Scientist: What surface does this minibinder cover on its target, a WbuC-family cupin fold metalloprotein from Rhodospirillales?

The target sequence is MAESIFNTQAILSVTPEIIDDLKQRAEKSPYRRFRLCMHYSVEDLTQEMIIVCCGDSYMPPHRHPKGKSESYHVMEGSMTVYFFDDDGKVRQKLEMAAFGSEKPCIYRLSEPTWHMPVPSSEWLVYHETYSGPFDRDVDVEPPEWLPDSCDGEAVARFIERVKAT

The starting binder is GKKRRRKVEAKLQLSNGKKIELELTIVSYSEATNEADVEIEASEPVDLEEALEIGDVAAKIIREKFGLEDQEIWFYFKR

Colleague: It covers the target's N-terminal segment and nearby hydrophobic side chains and arginines, mainly using its first helix and fourth strand. Every structure and change in binding here is computed rather than measured. Each mutant is compared with its parent, the best binder so far.

Scientist: In the binder's first helix, Leu48 rests against target Ile18 and Leu36. What does p.Leu48Ala do to the strength of the complex?

Colleague: It is predicted to weaken it. Alanine only grazes target Thr8 and Gln9, and is probably too short to reach the hydrophobic patch.

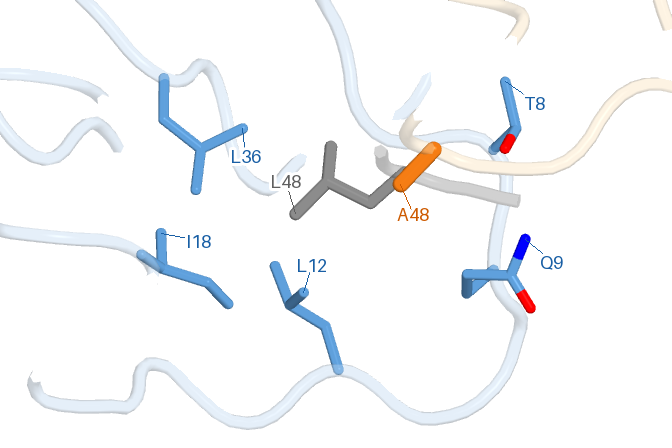
The p.Leu48Ala site, with the old side chain gray, the new one orange, and target Thr8, Gln9, Ile18 and Leu36 blue. Here and below, any dashes link polar atoms that lie close in one sampled model; a bond that most other predictions lack is treated as absent in the text.

Scientist: In that helix, Asp56 forms a salt bridge with target Arg25, and Ala59 touches target Met1 and Ala2. I need a binder at least as good as the parent. Does p.Asp56Phe with p.Ala59Val clear that bar?

Colleague: No, it is predicted to fall far short. No reliable bound arrangement emerges, so lost charge pairing and crowding are only guesses.

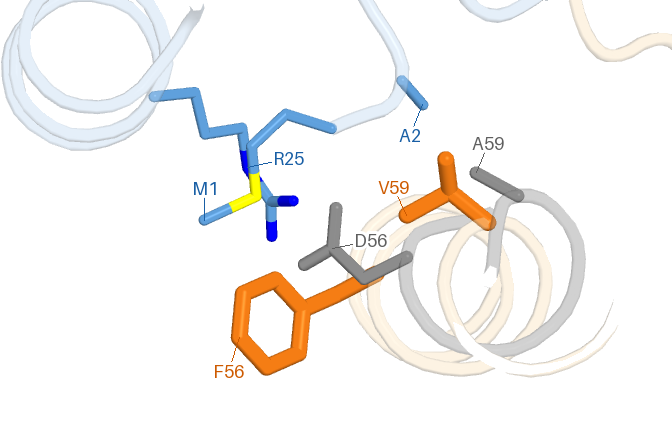
Mutations p.Asp56Phe and p.Ala59Val with target Met1, Ala2 and Arg25.

Scientist: Lys60, further along the helix, has no lasting target contact. Would p.Lys60Glu leave binding unaffected?

Colleague: No, predicted binding rises, and this becomes the parent. Glutamate makes no lasting contact either. Binder Val46 gains packing against target Thr8 while other contacts disappear, leaving no clear explanation.

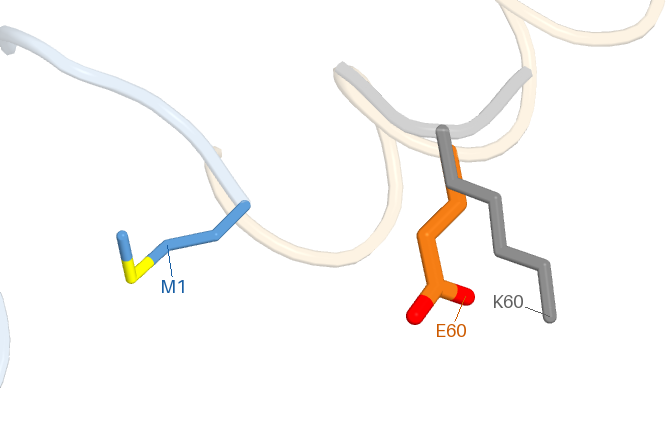
Mutation p.Lys60Glu with target Met1.

Scientist: Asp37, on the binder's third strand, forms a salt bridge with target Arg136. Does p.Asp37Trp make the binder less effective?

Colleague: Yes, less effective in the prediction. Tryptophan reaches target Phe6, Val42 and Phe134, but the bridge goes, and binder Trp74 loses target Met49 and Arg136. The bulky ring may disturb its neighbour's packing.

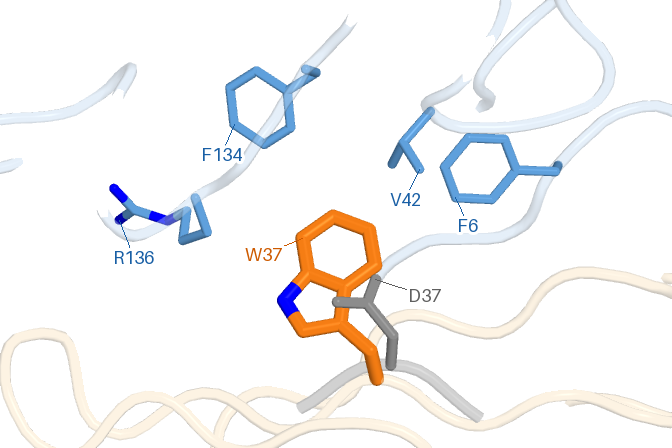
Mutation p.Asp37Trp with target Phe6, Val42, Phe134 and Arg136.

Scientist: Phe75, on the binder's fourth strand, touches target Ala2 and pairs backbones with target Phe6. Does p.Phe75Val, combined with p.Asp37Leu at that same aspartate, reduce affinity?

Colleague: No, predicted affinity increases, and both carry forward. Leu37 lies against target Val42, while Val75 makes backbone hydrogen bonds with target Ser4 and Phe6. Compact hydrophobic contact and fuller strand pairing may outweigh the lost bridge, though neither mutation is isolated.

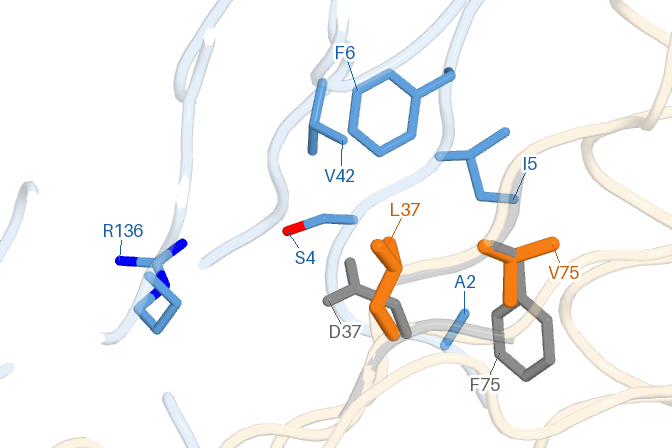
Mutations p.Asp37Leu and p.Phe75Val with target Ala2, Ser4, Phe6, Val42 and Arg136.

Scientist: In the binder's first helix, Ala51 brushes target Ile5 and Thr8, while Arg63 bonds to the target's Met1 backbone and pairs with its Glu3. What do p.Ala51Tyr and p.Arg63Tyr do to the complex?

Colleague: They are predicted to weaken it greatly, leaving no dependable placement for the binder. Tyrosine may not fit where alanine sits, but either mutation could be responsible.

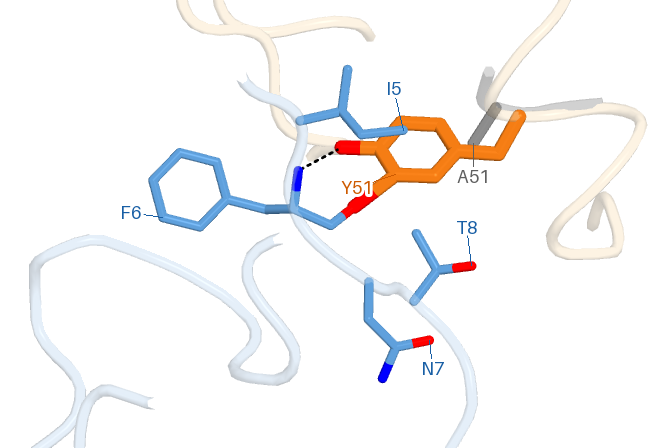
Mutation p.Ala51Tyr with target Ile5, Phe6, Asn7 and Thr8.

Scientist: Binder Leu37 now meets target Val42. Is the p.Leu37Lys mutant at least as good as the parent?

Colleague: No, its computed binding falls far short. Lysine hardly reaches Val42, and binder Glu72 loses its salt bridge to target Arg33. Positive charge probably suits neither the nonpolar valine nor nearby target Arg136.

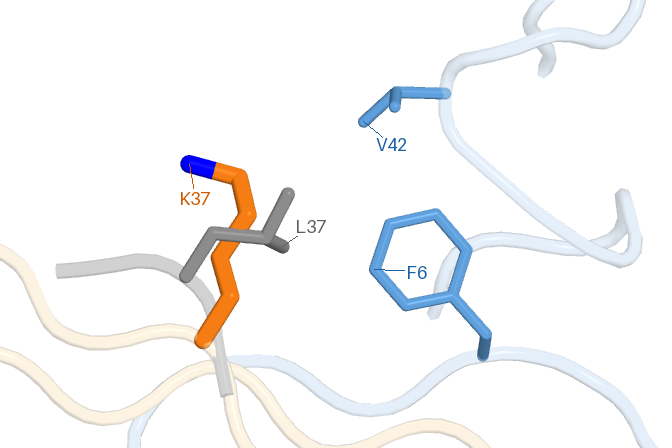
Mutation p.Leu37Lys with target Phe6 and Val42.

Scientist: Arg6, on the binder's first strand, has no persistent target contact. Is it true that p.Arg6Lys leaves binding unaffected?

Colleague: Yes, predicted binding is essentially unaffected, so the parent stays. Lysine keeps the charge and likewise sits away from the target.

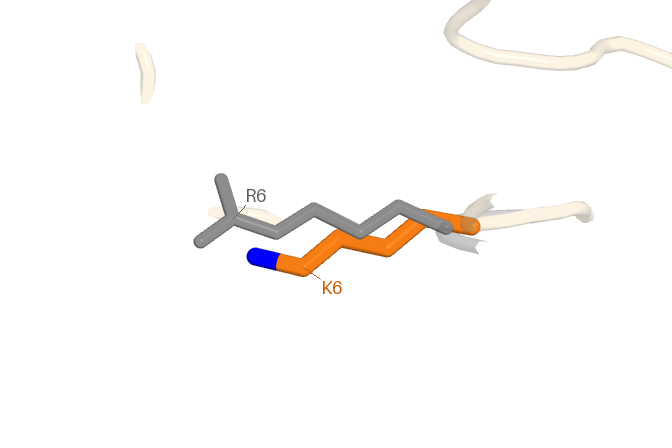
Mutation p.Arg6Lys, with no target residue close enough to draw.

Scientist: The binder's fourth-strand Ile73 pairs backbones with target Glu3 and Ser4, and its terminal Arg79 touches and hydrogen-bonds to target Tyr40. Do p.Ile73Ala and p.Arg79Asn make it less effective?

Colleague: No, it is modelled as about equally effective, and neither is kept. Ala73 preserves the backbone bonds, which need no large side chain. Asn79 only skims Tyr40, suggesting that contact contributes little.

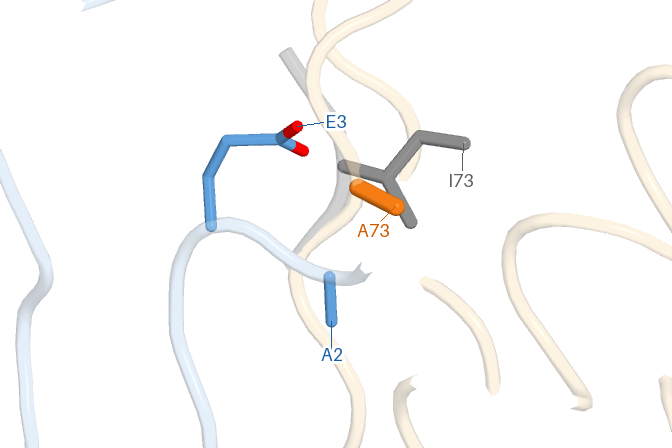
Mutation p.Ile73Ala with target Ala2 and Glu3.

Scientist: Binder Gly1 has no regular target partner, while fourth-strand Tyr76 lies against target Phe6 and Ser41. Do p.Gly1Ser and p.Tyr76Gln reduce affinity?

Colleague: No, computed affinity increases, and both join the parent. Gln76 keeps those contacts and adds a hydrogen bond to the target's Val42 backbone, while Ser1 stays unengaged. The flexible amide is a plausible reason, though its effect is not isolated.

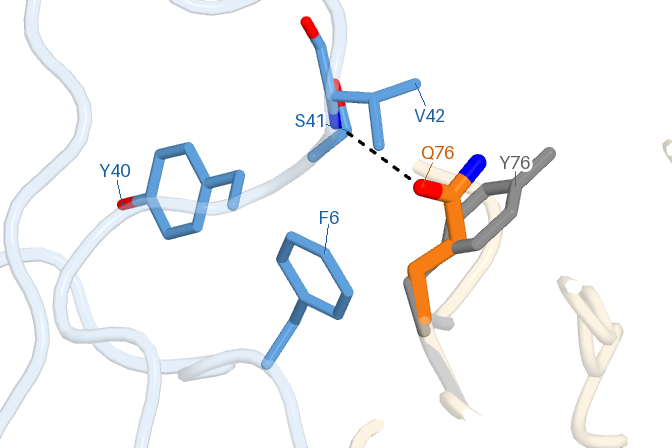
Mutation p.Tyr76Gln with target Phe6, Tyr40, Ser41 and Val42.

Scientist: Binder Leu37 touches target Val42, and binder Ala59 touches target Met1 and Ala2. What do p.Leu37His and p.Ala59Tyr do to the complex?

Colleague: They sharply weaken it in the prediction. His37 scarcely meets Val42. Tyr59 keeps alanine's partners, but binder Arg63 loses its bond to Met1. Polarity at 37, bulk at 59, or both could be the cause.

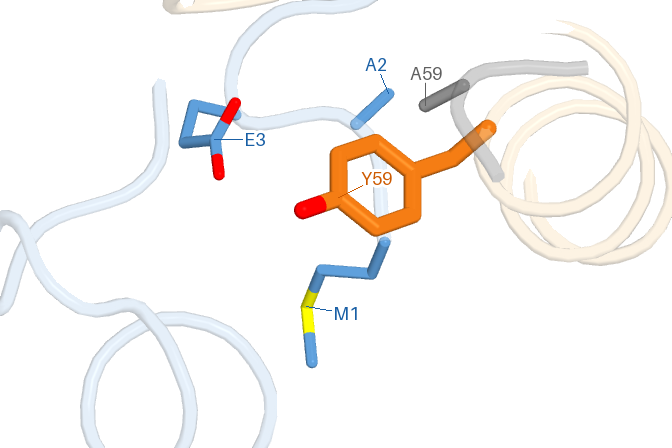
Mutation p.Ala59Tyr with target Met1, Ala2 and Glu3.

Scientist: Asp47, in a binder loop, grazes target Thr8 and Gln9, and binder Arg63 holds target Met1 and Glu3. Does p.Asp47Leu with p.Arg63His at least equal the parent?

Colleague: Yes, it roughly matches it in predicted binding, without replacing it. Leu47 remains marginal and His63 has no stable contact. Arginine's bonds may be dispensable, or offset by new packing from binder Val46 and Ile73.

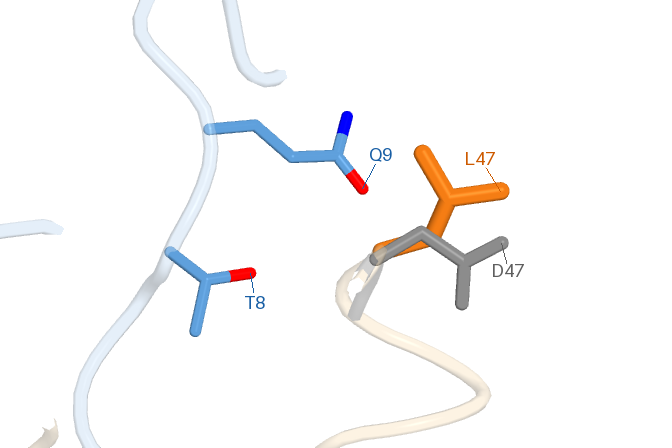
Mutation p.Asp47Leu with target Thr8 and Gln9.

Scientist: Binder Arg79 leans on target Tyr40. Would p.Arg79Gln leave binding unaffected?

Colleague: Yes, essentially no change is predicted, and arginine stays. Glutamine also leans on Tyr40, so that contact apparently needs no charge.

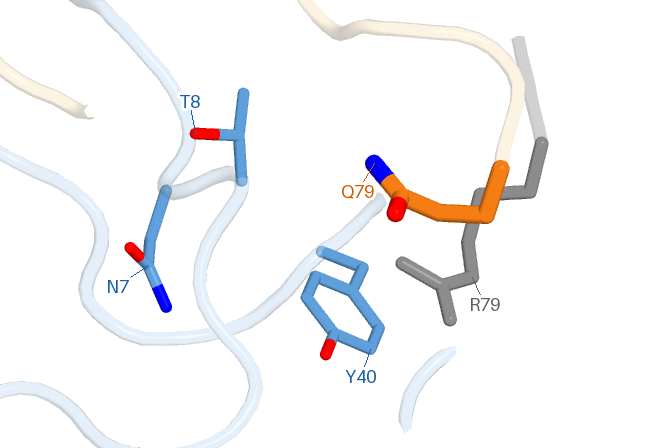
Mutation p.Arg79Gln with target Asn7, Thr8 and Tyr40.

Scientist: Take binder Asp47, near target Thr8 and Gln9, and binder Arg79, against target Tyr40. Do p.Asp47Phe and p.Arg79Tyr make the binder less effective?

Colleague: Yes, it is expected to bind less well. Phe47 settles against Gln9 and Tyr79 against Tyr40, so the contacts do not explain the decline.

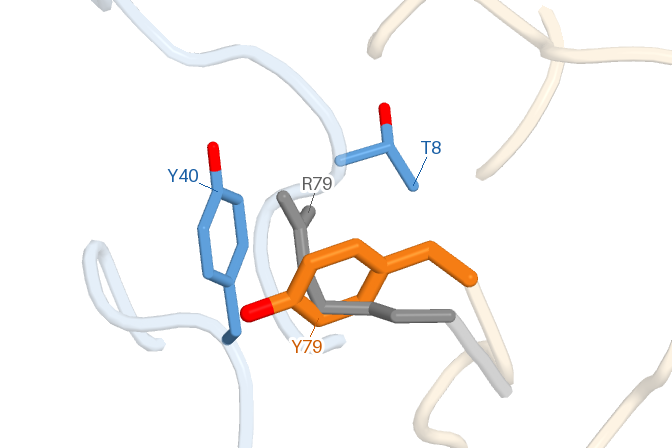
Mutation p.Arg79Tyr with target Thr8 and Tyr40.

Scientist: Ala32, in a binder loop, just reaches target Asp137 and Pro142. Does p.Ala32Leu reduce affinity?

Colleague: No, modelled affinity seems steady, and the parent stands. Leucine meets both more fully, but this edge may be too exposed to reward extra packing.

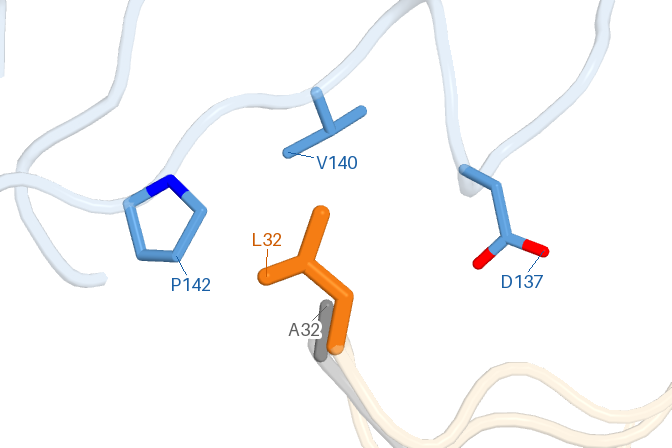
Mutation p.Ala32Leu with target Asp137, Val140 and Pro142.

Scientist: Leu52, in the binder's first helix, nestles against target Ile5, Arg25 and Phe34. What does p.Leu52Met do to the strength of the complex?

Colleague: Nothing notable is predicted, so leucine remains. Methionine keeps the same partners, probably because it is similarly sized and hydrophobic.

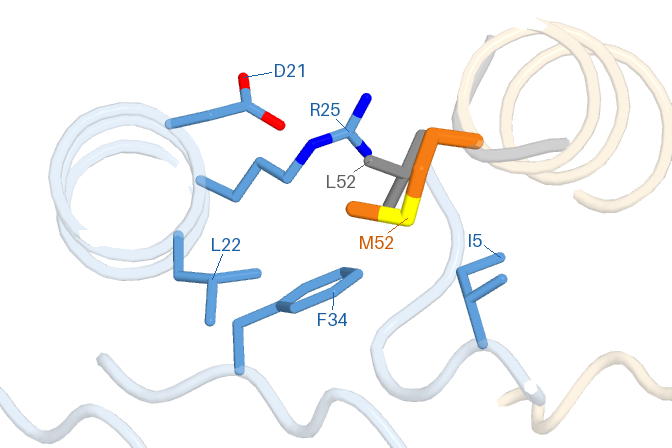
Mutation p.Leu52Met with target Ile5, Arg25 and Phe34.

Scientist: The binder's third-strand Glu35 forms a salt bridge with target Arg136, and its fourth-strand Phe77 touches target Thr8. Does p.Glu35Lys with p.Phe77Gln measure up to the parent?

Colleague: No, predicted binding falls far short. Lys35 touches Arg136 and makes a backbone hydrogen bond with it, but the salt bridge is gone. Gln77 still meets Thr8. Charge repulsion and loss of the aromatic ring could each contribute.

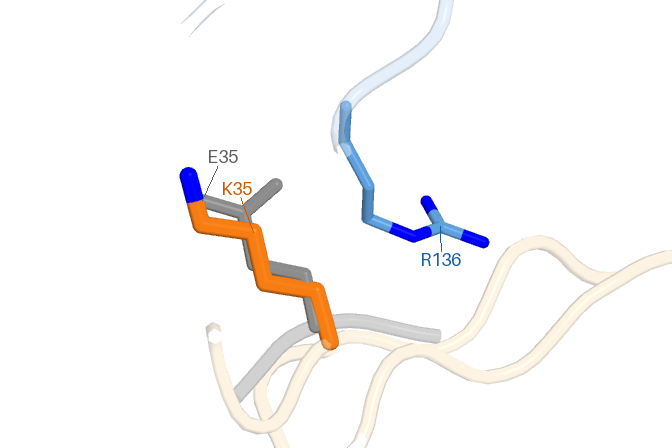
Mutation p.Glu35Lys with target Arg136.

Scientist: Which design comes out best overall?

Colleague: The one carrying p.Gly1Ser, p.Asp37Leu, p.Lys60Glu, p.Phe75Val and p.Tyr76Gln. It is predicted to bind far better than the start, with a confidently modelled interface.

Its sequence is SKKRRRKVEAKLQLSNGKKIELELTIVSYSEATNEALVEIEASEPVDLEEALEIGDVAAEIIREKFGLEDQEIWVQFKR

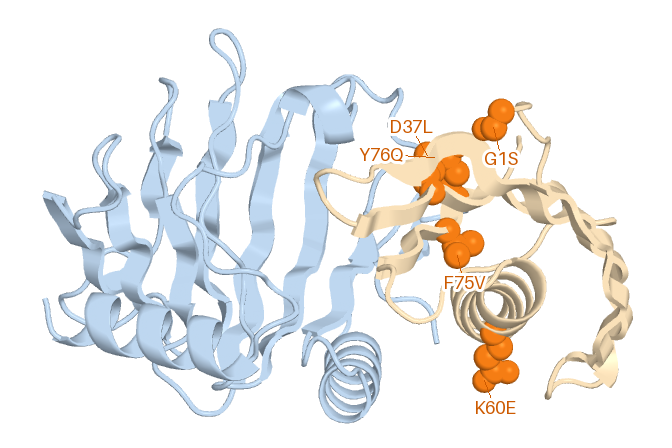
The final complex, with the target pale blue, the binder pale orange and side chains that differ from the start as orange spheres.

Scientist: So what does this target want from a binder?

Colleague: The predictions favor a strand whose backbone at positions 73 and 75 pairs with target Glu3, Ser4 and Phe6. Alongside, binder Glu72 pairs with target Arg33 and Arg35, and binder Trp74 covers target Phe6, Arg35 and Cys37, though neither position is varied. Binder Val75 and Gln76 are favored too, each as part of a double mutation.

Around that strand, they favor medium-sized hydrophobic side chains: leucine at 37 for target Val42, leucine at 48 for target Leu36, and leucine or methionine at 52 for target Ile5 and Phe34. Double mutants suggest, less firmly, keeping acids at 35 and 56 opposite target Arg136 and Arg25, and small residues at 51 and 59.

Binder positions 32, 63 and 79 accept some substitutions with little predicted effect. The changes to avoid, by these predictions, are lysine or tryptophan at 37, alanine at 48, and aromatic rings at 47 and 79 together.